The target was a bacterial mannose-6-phosphate isomerase.

Target sequence: MKEKMKKSNFNEDIVKLAQKNDYFRRVLLTTELSQLVVMSIQPGEDIGEETHDGIDQILSIVSGAGAAMIEGVTSPVKAGSVVVVPAGTRHNFVNTGKEPLKLYTVYAPPDHKDDTVHRTKADALTDPNEQHEE

Starting nanobody (VHH), numbered sequentially along the chain: QVQLVESGGGLVQAGGSLRLSCAASGYVSSINVAGWFRQAPGKEREGVAAMYVSNDEPLYADSVKGRFTISRDKGKNTVYLQMDSLKPEDTATYYCAARLDSRDRRRAWQWGQGTQVTVSS

Binding was never measured; all structures and outcomes described here are computational predictions.

The first candidate carried Y52L in CDR2. In the starting design, the binder's Y52 donated a hydrogen bond to the backbone of target I47 and lay against G48, K121 and L125. Predicted affinity was lower with the change, which was not kept. The binder could no longer be placed reliably, so its new contacts were unknown. Leucine lacks both the flat ring and the polar tip of tyrosine, and may have suited this partly polar site less well.

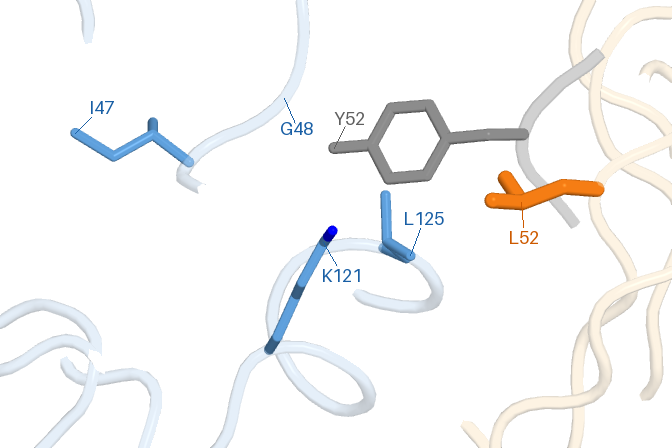
Y52L beside target I47, G48, K121 and L125, with the old side chain in gray, the new one in orange and target residues in blue. These views use one predicted model apiece and draw its polar contacts as dashes; the text follows the consensus of the predictions, so the two can differ.

V33H replaced a CDR1 valine that rested against target L125. The modelled interface deteriorated, and valine was retained. No dependable binding geometry emerged, but a larger, more polar imidazole was plausibly a poor partner for the aliphatic side chain of that leucine.

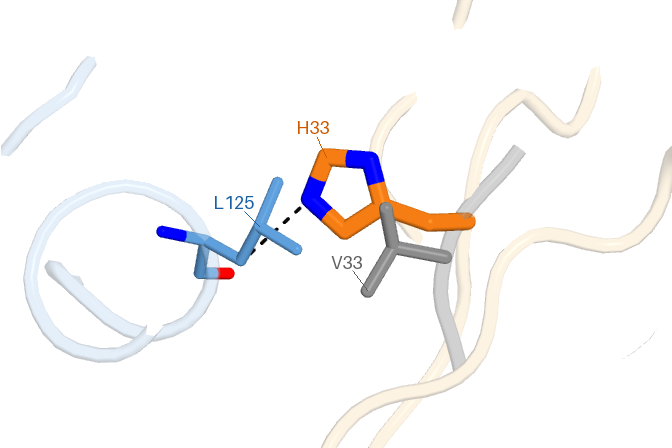
V33H shown with target L125.

L59D altered a CDR2 leucine that touched K121, A122 and L125 on a target helix. This change was predicted to be deleterious and was dropped. The arrangement of the complex became uncertain. A likely cost was that aspartate offered little nonpolar surface, and its carboxylate would have had to shed water to sit against the helix.

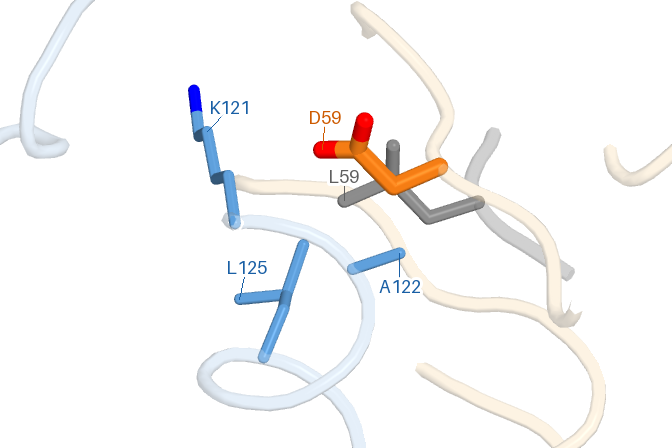
L59D next to target K121, A122 and L125.

The next candidate combined Y52K+L59F+D101E. Binder Y52 had contacted target I47, G48, K121 and L125, binder L59 had covered the helix, and D101 in CDR3 had leaned on target T51. The combination was predicted to be neutral, so the starting design remained the best design so far. The new K52 formed a salt bridge with target D46 but sat near the like charge of target K121. Binder F59 preserved the helix contacts, whereas E101 found no lasting partner. Elsewhere, binder N32 lost its hydrogen bond to the backbone of target E49, and binder E57 and R99 lost their salt bridges to target K121 and E130, respectively. Gains and losses may have offset each other, although the individual effects could not be separated.

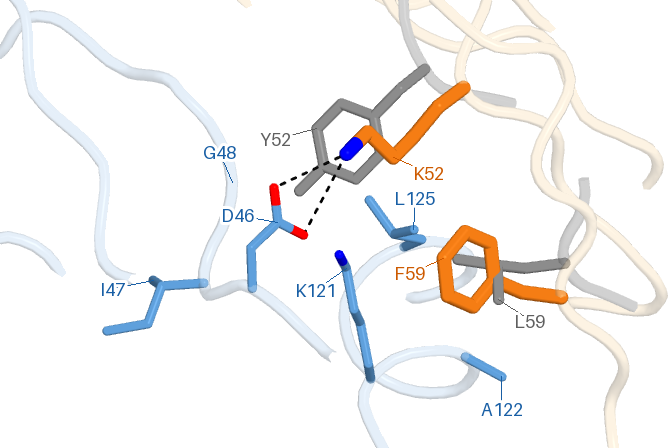
Y52K and L59F among target D46, I47, G48, K121, A122 and L125.

S54Y was made at a CDR2 serine that had no persistent contact with the target. Predicted affinity was much higher, and this candidate became the best design so far. The tyrosine hydrogen-bonded to target D46 and lay across G48 and E49 in the same loop. In addition, binder G47 gained a backbone-to-backbone hydrogen bond with target T126, and binder R107 met target D111. The tyrosine probably spanned a gap that serine could not, covering the loop with its ring while bringing a hydroxyl within reach of the carboxylate.

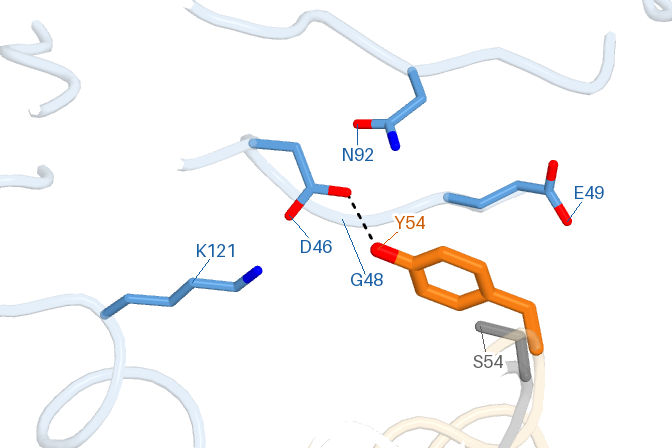
S54Y with target D46, G48, E49 and N92.

Y54N then exchanged that tyrosine, with its contacts to target D46, G48 and E49, for asparagine. The modelled interaction became much weaker, and tyrosine stayed. The asparagine only grazed target E49. Binder D101 also lost a hydrogen bond to target T51, and binder R107 parted from target D111 and H112. Hydrogen-bonding capacity alone was apparently insufficient without the reach and surface of the ring.

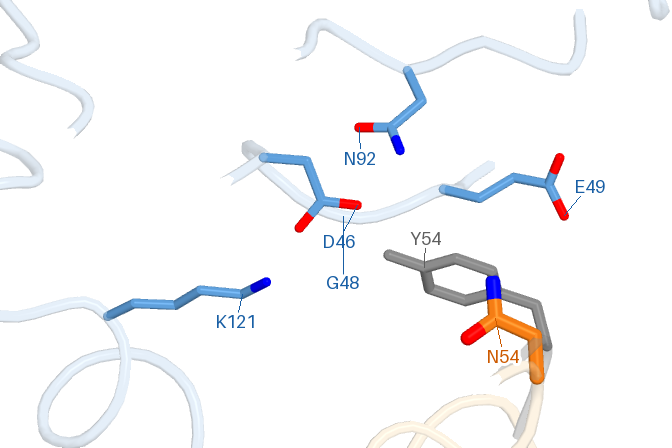
Y54N alongside target D46, G48, E49 and N92.

S102G removed a CDR3 side chain that made only marginal contact with target D53. Predicted affinity was essentially unchanged, and the candidate was not adopted. Glycine remained at the fringe of target T51 and D53. Binder Y54 gained a hydrogen bond to the backbone of target E49, while binder W111 lost contact with target P128. The serine therefore seemed to contribute little.

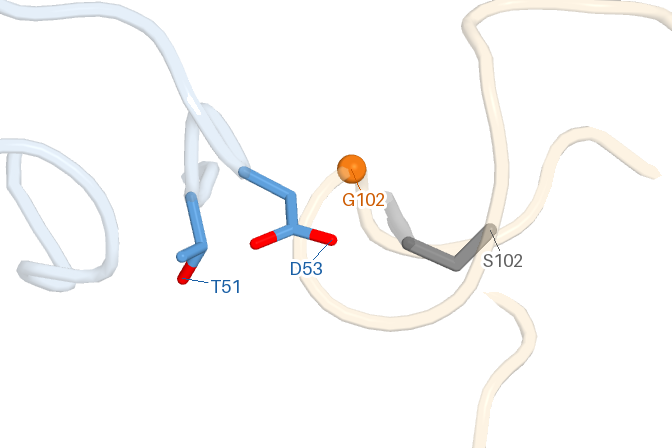
S102G near target T51 and D53.

S102G+D104G+A108I covered more of CDR3. Binder S102 and A108 had only brushed target D53 and Q131, respectively, and binder D104 had no consistent partner. The modelled interface neither improved nor deteriorated, leaving the S54Y design in place. Binder G102 and I108 stayed peripheral, while the backbone of G104 hydrogen-bonded to target D53. Binder R107 traded its contact with target D111 for a salt bridge to E130. These rearrangements appeared to bring no net benefit.

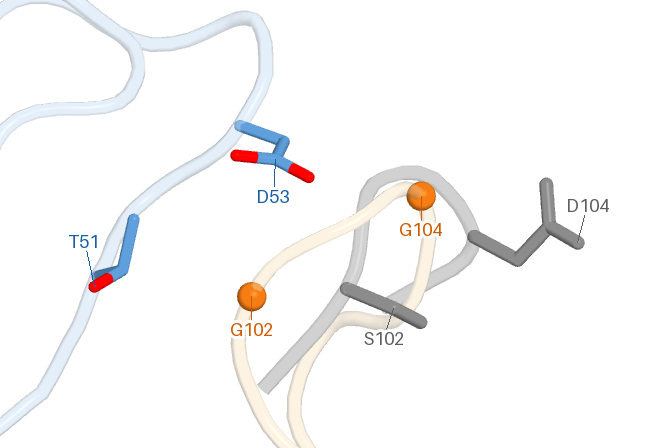
S102G and D104G with target T51 and D53.

Y54M put methionine in place of the tyrosine that bonded to target D46 and covered G48 and E49. It was computed to be strongly unfavorable and was discarded. The binder's position was too uncertain for contacts to be assigned. Taken with the serine and asparagine variants, this suggested that the site favored a rigid ring bearing a hydroxyl over either a short polar group or a flexible nonpolar chain.

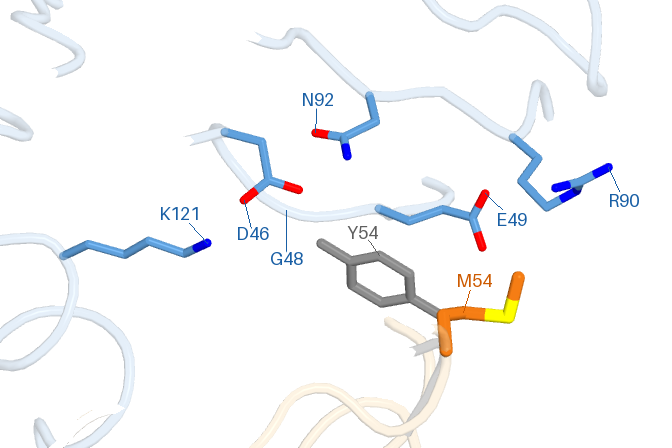
Y54M amid target D46, G48, E49, R90 and N92.

R105V changed a CDR3 arginine that had no stable target contact. The modelled interface improved, making S54Y+R105V the best design so far. Valine had no stable contact either, but binder R103 now formed a salt bridge with target E71 and a hydrogen bond to the backbone of target G88. Against this, binder D101 approached the like charge of target E50 and lost its bond to the T51 backbone, and binder F37 and G47 lost contacts with target D127 and T126, respectively. The benefit was presumably indirect, perhaps arising from a shift in the CDR3 loop.

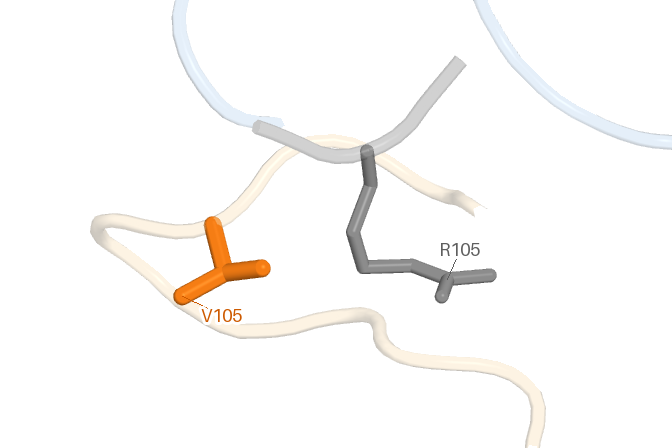
R105V, with the old binder laid onto the new pose and no target residue close enough to be drawn.

S29D+S102G+D104G followed. Binder S29 in CDR1 and D104 had lacked regular contacts, and S102 had lightly touched target T51 and D53. The modelled interaction became stronger, and all three changes were carried forward. Binder D29 found no steady partner and G102 remained marginal, while the G104 backbone bonded to target D53. Binder D101 regained its bond to the target T51 backbone and was no longer close to E50. Binder R106 engaged target H132 and E134, although binder R107 lost its close packing with target E130. The glycines may have let the loop settle while removing a negative charge near target D53. However, they had earlier been part of a neutral combination on a different background, and S29D was never tested alone, so no single change could be credited.

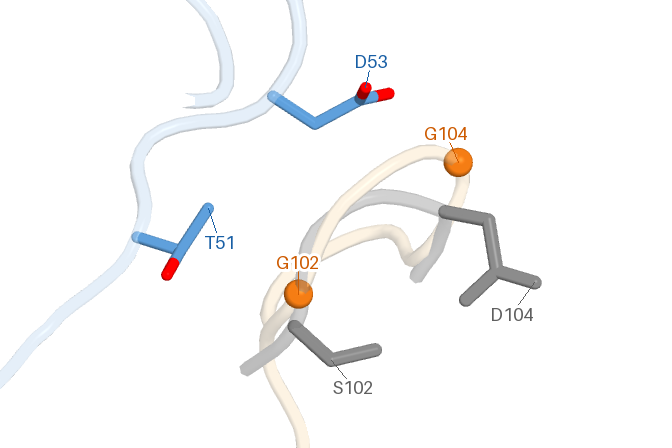
S102G and D104G beside target T51 and D53.

R99H replaced a CDR3 arginine that by this stage formed a salt bridge with target E50. Predicted affinity was far lower, so arginine was retained. Histidine made no sustained contact. Binder D101 and R107 gained contacts with target T51 and H52, respectively, but binder R106 released target H132 and R107 lost its salt bridge to target E130. Being shorter and mostly uncharged, histidine probably could not stand in for arginine on this acidic surface.

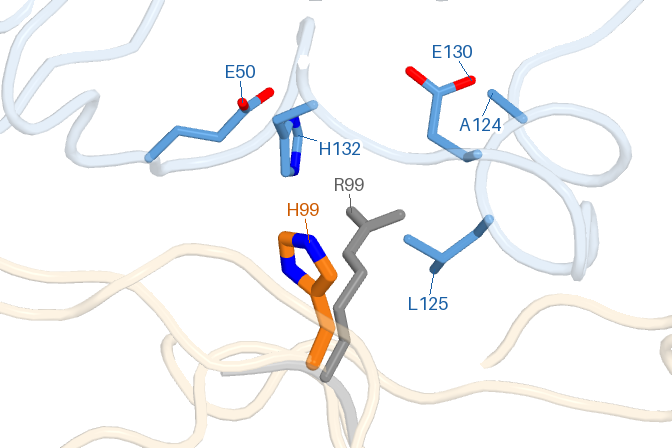
R99H with target E50, A124, L125, E130 and H132.

W109D affected a CDR3 tryptophan that lay against target P128 and Q131 and hydrogen-bonded to the target D127 backbone, while its own backbone bonded to Q131. The change was computed to be unfavorable and was not kept. Aspartate still touched target Q131 and formed hydrogen bonds with the H132 backbone, and binder G47 and W111 also gained contacts. However, binder R106 lost its hold on target H132, and binder R107 its salt bridge to target E130. The new polar contacts seemingly did not make up for these losses and for removing a broad ring from the proline.

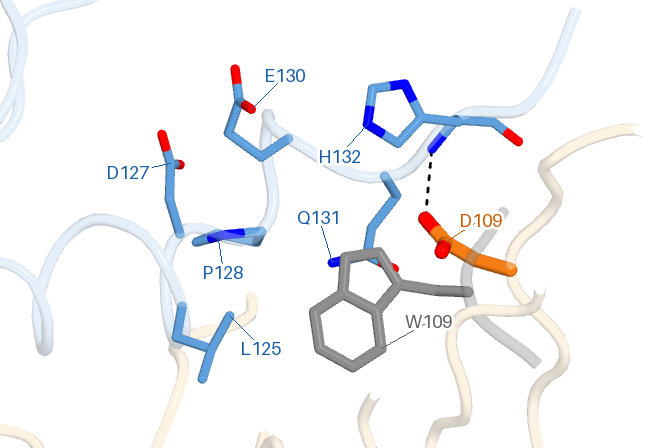
W109D near target D127, P128, E130, Q131 and H132.

Y52D+E57K+V105E altered the charge at three positions. Binder Y52 had rested on target G48, K121 and L125 and bonded to E50. Binder E57 had paired with target K121 while lying near the like-charged D46, and binder V105 had skimmed target D53. The modelled interface deteriorated sharply, and the candidate was set aside. No trustworthy placement was obtained. Adding carboxylates near an acidic loop, removing the ring and reversing a salt-bridge partner could each have contributed.

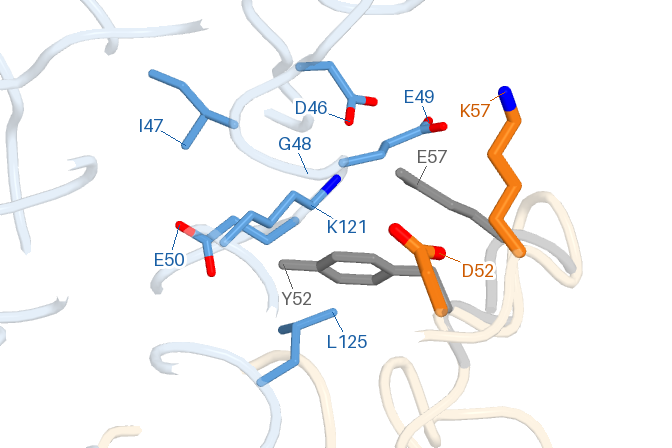
Y52D and E57K with target D46, G48, E50, K121 and L125.

N32S+R103N+R106G involved CDR1 and CDR3. Binder N32 had bonded to the backbone of target E49, binder R103 had engaged target E71 and G88, and binder R106 had run along target H132 to E134, forming a salt bridge with the latter. The combination was predicted to be highly deleterious and was rejected. Binder S32 had no lasting contact, while N103 and G106 only just reached target D53 and Q131, respectively. Binder R107 also lost its contacts with target H132, though binder G47 and Y52 gained hydrogen bonds to the target backbone. Losing two long, positive side chains was a plausible cause, but their share could not be separated from that of N32S.

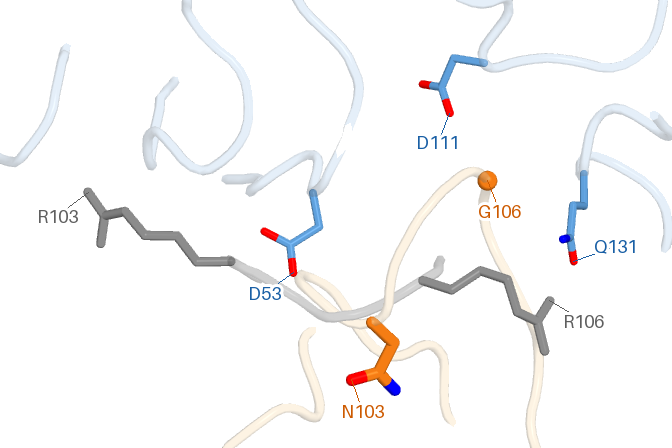
R106G and R103N with target D53, D111 and Q131, the old binder laid onto the new pose.

The best design overall carried S29D+S54Y+S102G+D104G+R105V. Its predicted affinity was much higher than that of the starting design, and its interface was modelled with confidence.

Final sequence: QVQLVESGGGLVQAGGSLRLSCAASGYVDSINVAGWFRQAPGKEREGVAAMYVYNDEPLYADSVKGRFTISRDKGKNTVYLQMDSLKPEDTATYYCAARLDGRGVRRAWQWGQGTQVTVSS

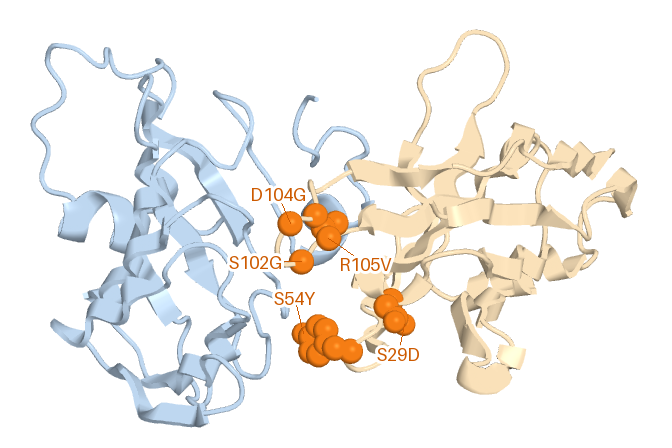
The whole final complex, with the target in pale blue, the binder in pale orange and side chains that differ from the start as orange spheres.

Overall, the predictions favored a binder that combined nonpolar cover of the target helix with aromatic and positive side chains on the acidic loops. Binder V33, A50, Y52 and L59 surrounded target L125, with binder E57 pairing with target K121 nearby, and binder F37, W109 and W111 enclosed target P128. The clearest gain came from tyrosine at binder position 54, which finally covered target G48 and E49 and hydrogen-bonded to D46, N92 and the E49 backbone. Binder arginines 99, 103 and 106 paired with target E50, E71 and E134, respectively, and arginine 107 with D111 and E130. Hydrogen bonds from binder N32, D101 and G104 supplemented these contacts, and valine was preferred to arginine at binder position 105.

The predictions disfavored histidine at binder position 33 and aspartate at 59, both facing target L125, as well as leucine at 52, the nonaromatic residues tried at 54 and 109, and candidates that removed the salt-bridging arginines of CDR3.